# Substitutions in a minibinder against a DUF2087 protein

The target was a DUF2087 domain-containing protein from Actinomycetes.

Target sequence: MFRPDLQDALRDRDAVLRSFLAADGTLTSIPTRIRKRLVVLDLLAQEFEPGEKYDETEVNNRLRAYHPDVAALRRYLVEEGFLERAEGRYWRSGGTVLD

Starting binder: RLYYFSLKGVRTEEDFQNALVYLEKASLIFLRKAAGDPGKIERVAENFLEQIRKLAALYPPGSRQRRELQAVADKILAEVERLR

In silico complex, binder last:
Amino acid sequence: MFRPDLQDALRDRDAVLRSFLAADGTLTSIPTRIRKRLVVLDLLAQEFEPGEKYDETEVNNRLRAYHPDVAALRRYLVEEGFLERAEGRYWRSGGTVLD
Amino acid sequence: RLYYFSLKGVRTEEDFQNALVYLEKASLIFLRKAAGDPGKIERVAENFLEQIRKLAALYPPGSRQRRELQAVADKILAEVERLR
Repeated sequence: MFRPDLQDALRDRDAVLRSFLAADGTLTSIPTRIRKRLVVLDLLAQEFEPGEKYDETEVNNRLRAYHPDVAALRRYLVEEGFLERAEGRYWRSGGTVLD
Repeated sequence: RLYYFSLKGVRTEEDFQNALVYLEKASLIFLRKAAGDPGKIERVAENFLEQIRKLAALYPPGSRQRRELQAVADKILAEVERLR
């Protein structure tokens, strides 16, 4: 059908994060619904600074702080356009920026 | 205060205008955070200029959208010079 964009997903940001983040900041689970998952992915994208490049180990280390299934999180981040990947390197390519 | 961008999400003129605002505002935010670090200034600029090139590629040569994106690219380059 269609998929929700990030702007629509962010309307429920606080509720989604309350549901999926534990008090220690880890993810209790990875959302199965795309609208909720986009919110979580945008949170994870904030670990990656525009203008920096990361190898896969650096990406995995940052994601591991949130959930053990780092491969799934990494794939989602690329698939949904928060990170791009080329030649063994990743970089921030989308998401939110707060002024 | 909140800016957002997703290349895959740019379908309408409103999406394009939102992307244009993001590319200008986010680039200036991160360039200014990189002030005092010439290597980081260059890497931040390259990151946003590449995003501009990818978005511009969705539009015909000579289009208004390409001209508007070039104007943002010019602002990025001017800010890089100012921070040197």

All structures and outcomes here were computed: a prediction, not an assay, decided each comparison.

## Tyr4Gln and Lys54Tyr

What glutamine in place of Tyr4 and tyrosine in place of Lys54 did was reduce predicted binding relative to the starting binder, which remained the baseline. On the binder's strand, Tyr4 had rested against target Gln7 and Thr96; glutamine lay against target Arg3 and Leu6 instead. In helix 2, uncharged Tyr54 gave up a salt bridge to target Glu84. The binder also shifted, and either substitution could have been responsible.

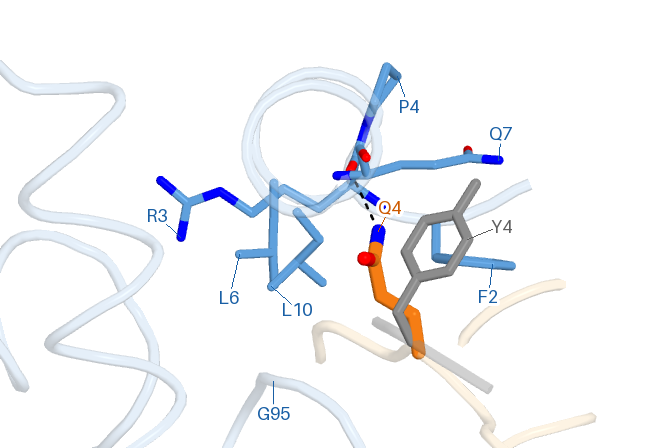
Glutamine (orange) in place of Tyr4 (gray), with target residues including Arg3, Leu6 and Gln7 in blue. Only one of the repeated predictions is pictured each time, with dashes for its possible hydrogen bonds; the text goes by what most predictions agree on, which may be fewer bonds.

## Phe5Ile and Phe30Tyr

The predicted outcome for isoleucine in place of Phe5 and tyrosine in place of Phe30, compared with the baseline, was a loss. Loop position 5 lost its backbone hydrogen bond to target Gly95. In helix 1, Tyr30 still met target Pro50 and Val97, but no longer Glu49. The binder's first three residues also lost contacts, suggesting looser pairing with the target's C-terminal strand.

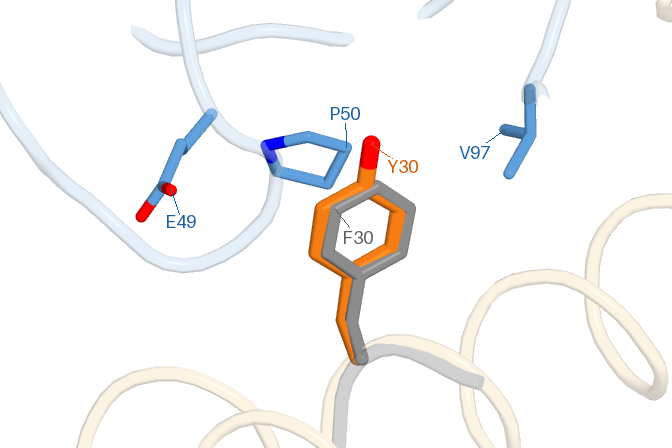
Tyrosine in place of Phe30, with target Glu49, Pro50 and Val97.

## Arg1Leu and Phe5Lys

Swapped into the baseline, leucine in place of Arg1 and lysine in place of Phe5 impaired modelled binding. The original residues flanked the binder's strand and made backbone hydrogen bonds to target Asp99 and Gly95, respectively. Both bonds disappeared, perhaps because the new side chains favored a different backbone position.

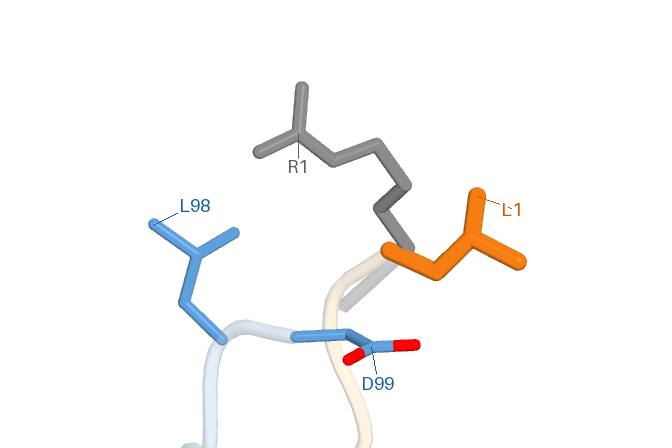
Leucine in place of Arg1, with target Leu98 and Asp99.

## Tyr3Arg and Lys8Gly

Predicted affinity with arginine in place of Tyr3 and glycine in place of Lys8 turned out much lower. Strand position 3 kept its backbone bond to target Val97 but stopped packing against Asp99. In the loop, glycine removed a possible repulsion from target Arg3, but also a hydrogen bond to the backbone of target Glu79. The lost contacts may have outweighed any electrostatic relief.

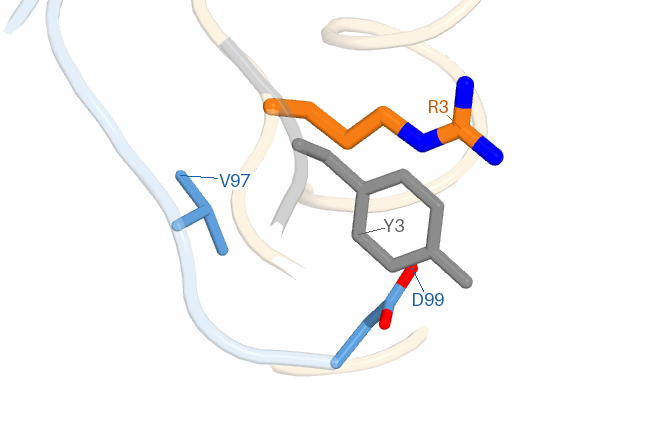
Arginine in place of Tyr3, with target Val97 and Asp99.

## Ile29Tyr, Arg43Lys and Lys54Ile

Tyrosine in place of Ile29, lysine in place of Arg43 and isoleucine in place of Lys54 sharply reduced predicted binding. On the baseline's helices, Ile29 had touched target Asp99, while Arg43 and Lys54 formed salt bridges with target Glu52 and Glu84. The variant could not be placed reliably on the target, leaving no new contacts to interpret.

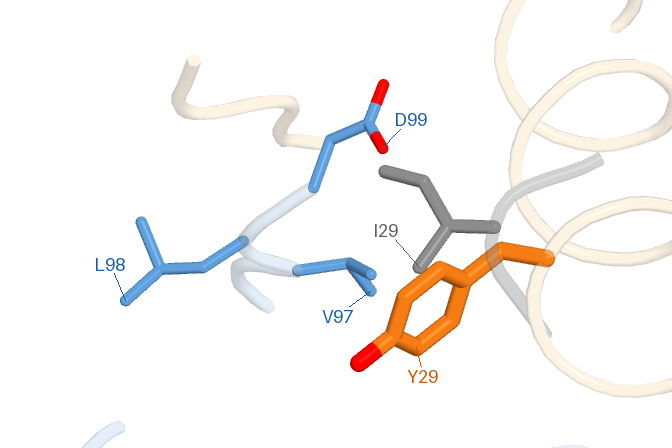
Tyrosine in place of Ile29, with target Val97, Leu98 and Asp99.

## Ser6Asn

The computed outcome for asparagine in place of Ser6 was a gain. This loop serine had only grazed target Glu80, whereas asparagine hydrogen-bonded to its backbone. The longer amide side chain probably supplied the necessary reach. This variant became the baseline.

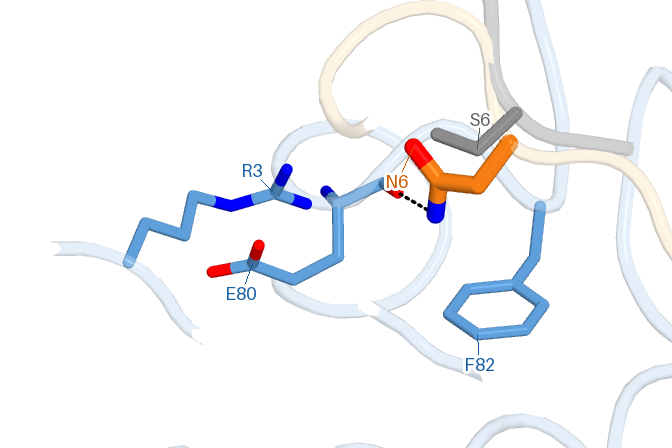
Asparagine in place of Ser6, with target Arg3, Glu80 and Phe82.

## Phe5Ala

Introduced into that baseline, alanine in place of Phe5 left predicted binding about the same. The backbone bond to target Gly95 survived, suggesting that the ring was dispensable. Binder Leu7 gained a backbone bond to target Ser93, while binder Lys8 lost its bond to target Glu79. The baseline kept Phe5.

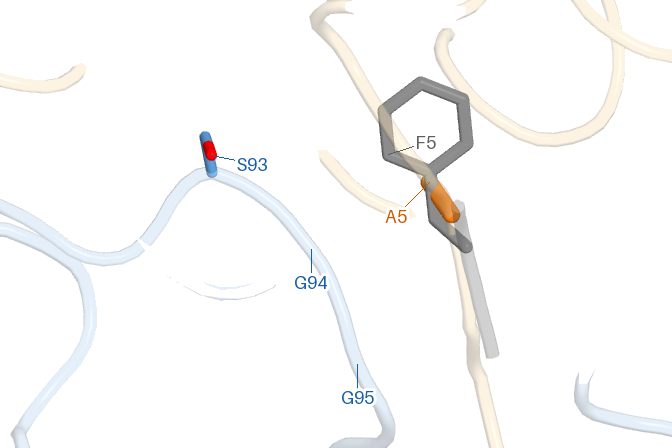
Alanine in place of Phe5, with target Ser93, Gly94 and Gly95.

## Asn6Ser and Arg11Lys

Expected affinity with serine in place of Asn6 and lysine in place of Arg11 came out lower. The loop lost two hydrogen bonds to the target backbone, from position 6 to Glu80 and from position 11 to Arg3. Lysine preserved arginine's charge but not its contact, although its cost could not be separated from that of losing Asn6.

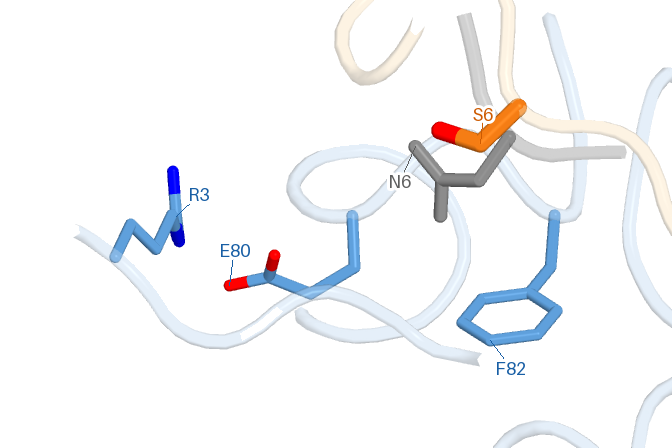
Serine in place of Asn6, with target Arg3, Glu80 and Phe82.

## Asn6Glu

What glutamate in place of Asn6 did was greatly weaken predicted binding. It exchanged the hydrogen bond to target Glu80 for a salt bridge with target Arg3. A carboxylate cannot donate a hydrogen bond as an amide can, and its charge may have been unwelcome near target Glu79 and Glu80.

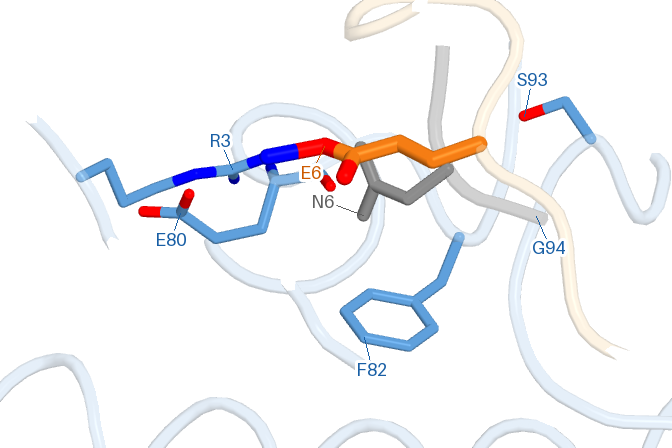
Glutamate in place of Asn6, with target Arg3, Glu80 and Ser93.

## Tyr4Thr, Lys8Asn and Tyr22Ser

The modelled outcome for threonine in place of Tyr4, asparagine in place of Lys8 and serine in place of Tyr22 was a large loss. Thr4 only brushed target Gln7 and Thr96, and Ser22 in helix 1 no longer reached target Val97. Asn8 retained the bond to target Glu79, so the missing aromatic packing seemed the likelier, though unproven, cause.

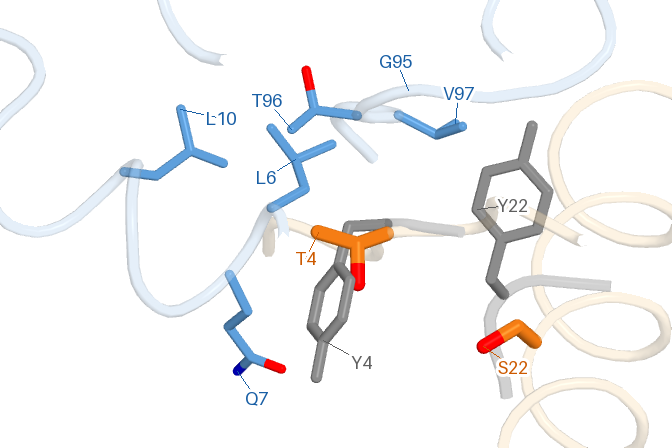
Threonine in place of Tyr4 and serine in place of Tyr22, with target Gln7, Thr96 and Val97.

## Arg11Gly

Swapped into the baseline, glycine in place of Arg11 severely impaired predicted binding. The hydrogen bond to the backbone of target Arg3 vanished, as did the bond from binder Lys8 to target Glu79. Besides removing a contact, flexible glycine may have unsettled the surrounding loop.

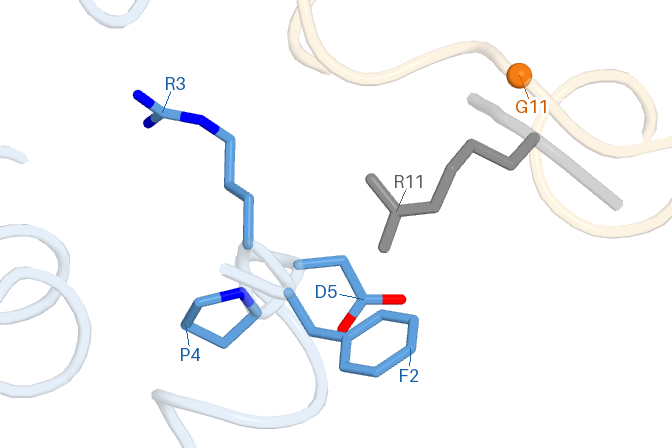
Glycine in place of Arg11, with target Phe2 through Asp5.

## Leu2Arg and Glu50His

Computed affinity with arginine in place of Leu2 and histidine in place of Glu50 turned out higher. On the strand, arginine preserved packing against target Thr96 and Leu98, despite approaching the like charge of target Arg13. In helix 2, Glu50 had lacked a stable partner, whereas histidine touched and hydrogen-bonded to target Glu84. That contact plausibly helped, but was not tested alone. Both substitutions entered the baseline.

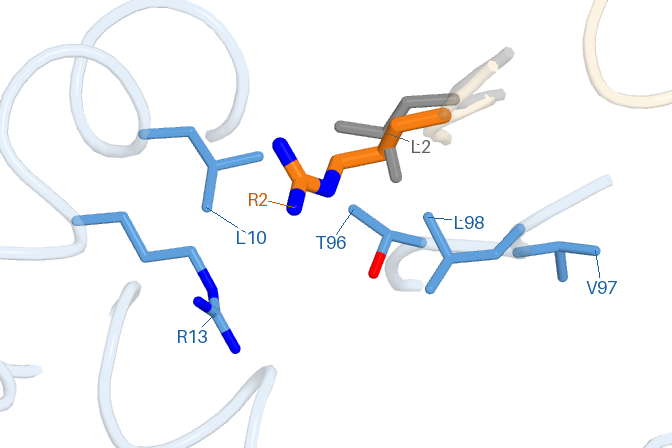
Arginine in place of Leu2, with target Arg13, Thr96 and Leu98.

## Arg2Val, Tyr3Val and Glu14Thr

Valine in place of both Arg2 and Tyr3, with threonine in place of Glu14, greatly reduced predicted binding. Valine generally suits strands, but seemed too short here: position 2 lost target Leu98, and position 3 lost target Asp99. Position 14 in helix 1 gave up only a glancing contact with target Gln7. Hydrogen bonds from binder Tyr4, Asn6 and Lys8 also disappeared.

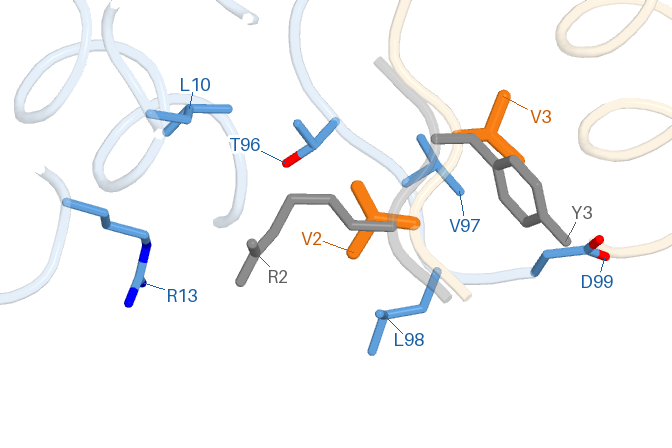
Valine in place of Arg2 and Tyr3, with target Arg13 and Thr96 through Asp99.

## Arg2Ile, Arg11Glu and His50Glu

The predicted outcome for isoleucine in place of Arg2 and glutamate in place of both Arg11 and His50 was a loss. Ile2 maintained the strand packing, while position 11 lost its light contact with target Phe2 and Arg3. Glu50 left target Glu84, possibly through repulsion, and paired with target Lys53. That salt bridge apparently did not offset the other changes.

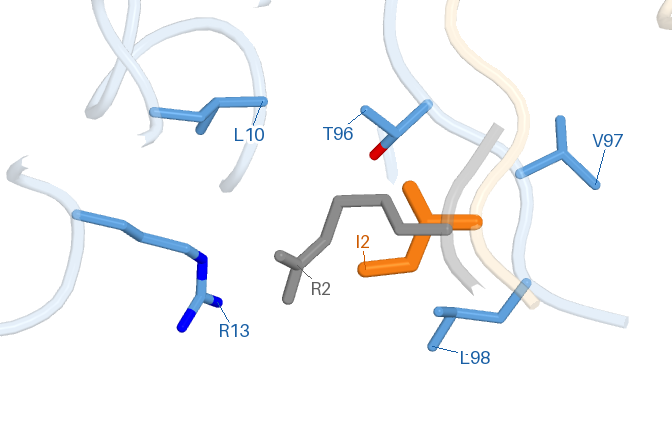
Isoleucine in place of Arg2, with target Arg13, Thr96 and Leu98.

## Arg2Glu, Gly9Ser and Leu23Phe

Placed in the baseline together, glutamate in place of Arg2, serine in place of Gly9 and phenylalanine in place of Leu23 boosted modelled binding. Glu2 turned a likely repulsion from target Arg13 into a salt bridge while keeping the strand packing. Gly9 had only skimmed target Asp5; serine settled against it and hydrogen-bonded to the backbone of target Leu6. Position 23 in helix 1 made no lasting target contact before or after. All three were carried forward, their separate contributions unknown.

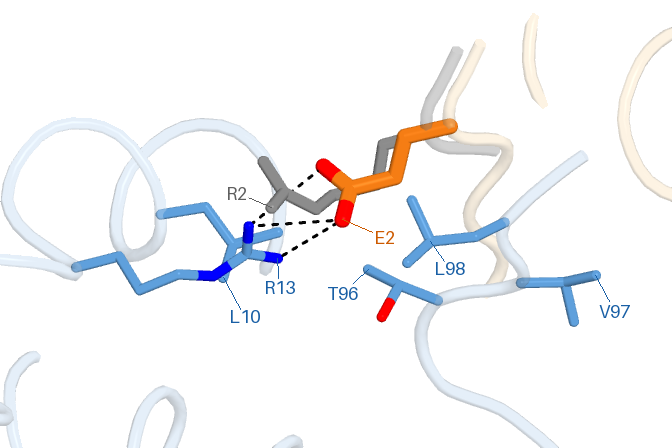
Glutamate in place of Arg2, with target Arg13, Thr96 and Leu98.

## Arg1Lys, Val44Ile and Asn47Gln

Predicted affinity with lysine in place of Arg1, isoleucine in place of Val44 and glutamine in place of Asn47 turned out lower. Lys1 kept the backbone bond to target Asp99, and Ile44 packed against target Gly51. The longer Gln47 moved its hydrogen bond along the target backbone from Arg92 to Gly51. Extra bulk may have disturbed helix 2, whose Lys54 stopped packing against target Glu84.

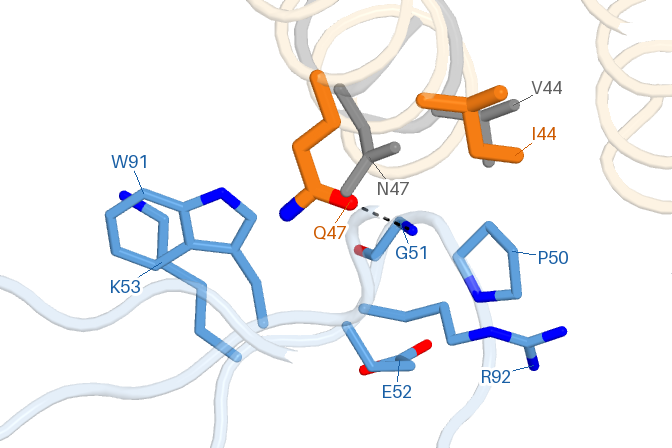
Glutamine in place of Asn47 and isoleucine in place of Val44, with target Gly51, Trp91 and Arg92.

## Phe48Ile

What isoleucine in place of Phe48 did was cut predicted binding sharply. This helix 2 ring had lain against target Pro50, a favorable kind of pairing that isoleucine did not reproduce. The binder shifted and lost polar contacts with target Arg13, Gln7 and Glu80, suggesting that Phe48 helped to seat the whole interface.

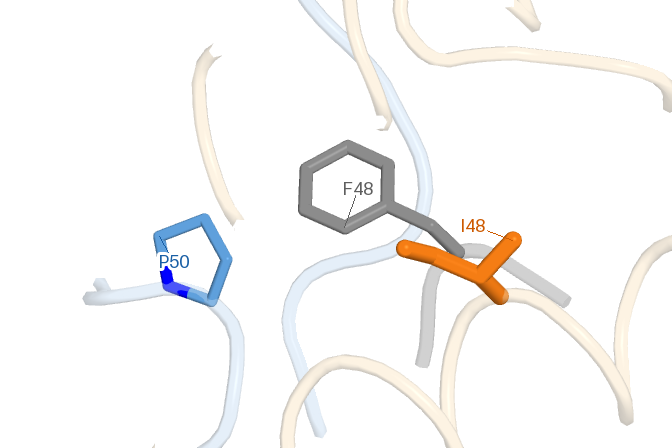
Isoleucine in place of Phe48, with target Pro50.

## Ala26Ile, Lys40His and Gln51Thr

Against the baseline, the computed outcome for isoleucine in place of Ala26, histidine in place of Lys40 and threonine in place of Gln51 was a large loss. Position 26 still touched target Val97. In helix 2, Lys40 had formed salt bridges with target Glu49 and Glu52, whereas histidine, shorter and mostly neutral, bonded only to Glu52. Thr51 scarcely reached target Ser93, where glutamine had packed. Weaker charge pairing was one plausible cause.

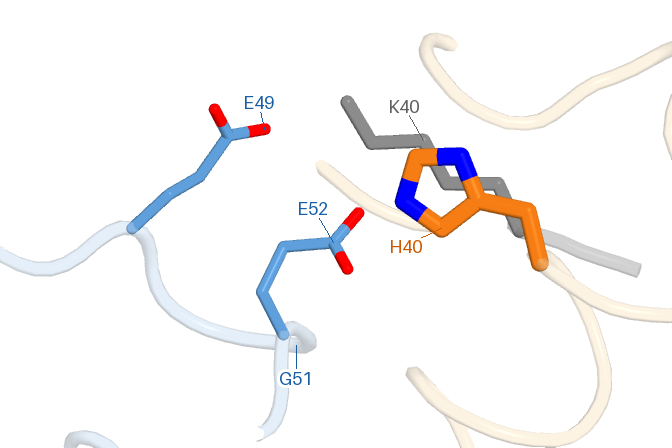
Histidine in place of Lys40, with target Glu49, Gly51 and Glu52.

## The resulting design and the target's preferences

The best design carried glutamate in place of Leu2, asparagine in place of Ser6, serine in place of Gly9, phenylalanine in place of Leu23 and histidine in place of Glu50. Its predicted binding was far better than that of the starting binder.

Final binder: REYYFNLKSVRTEEDFQNALVYFEKASLIFLRKAAGDPGKIERVAENFLHQIRKLAALYPPGSRQRRELQAVADKILAEVERLR

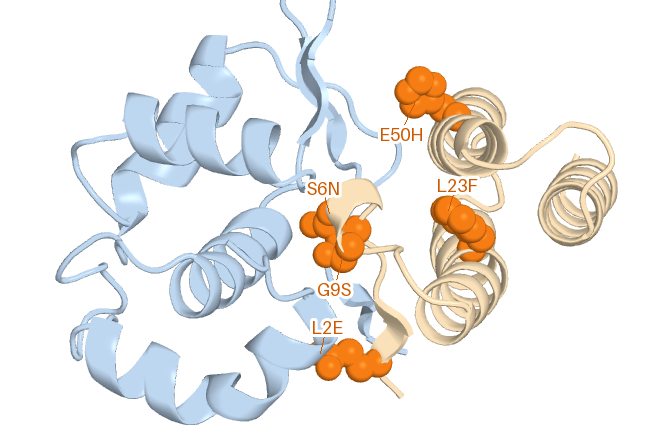
The final complex, with the target pale blue, the binder pale orange and side chains that differ from the start as orange spheres.

The predictions favored backbone pairing of binder positions 1, 3 and 5 with target Asp99, Val97 and Gly95. Tyrosines at 3 and 4 added packing, and glutamate at 2 complemented target Arg13, while position 5 needed no ring. In the following loop, they favored hydrogen-bond donors able to reach the target backbone, most clearly Asn6 and Arg11, with Lys8 and Ser9 supported only by combined substitutions.

On the helices, the clearest preference was for aromatic Phe48 against target Pro50. The best design also covered target Val97 with Tyr22, Ala26 and Phe30, met target Glu49 and Glu52 with basic residues at 33, 40 and 43, and engaged target Glu84 with His50 and Lys54.

The predictions argued directly against glutamate at binder position 6, glycine at 11 and isoleucine at 48. Less directly, they discouraged shrinking the interface tyrosines or removing positive charges that faced the target's glutamates.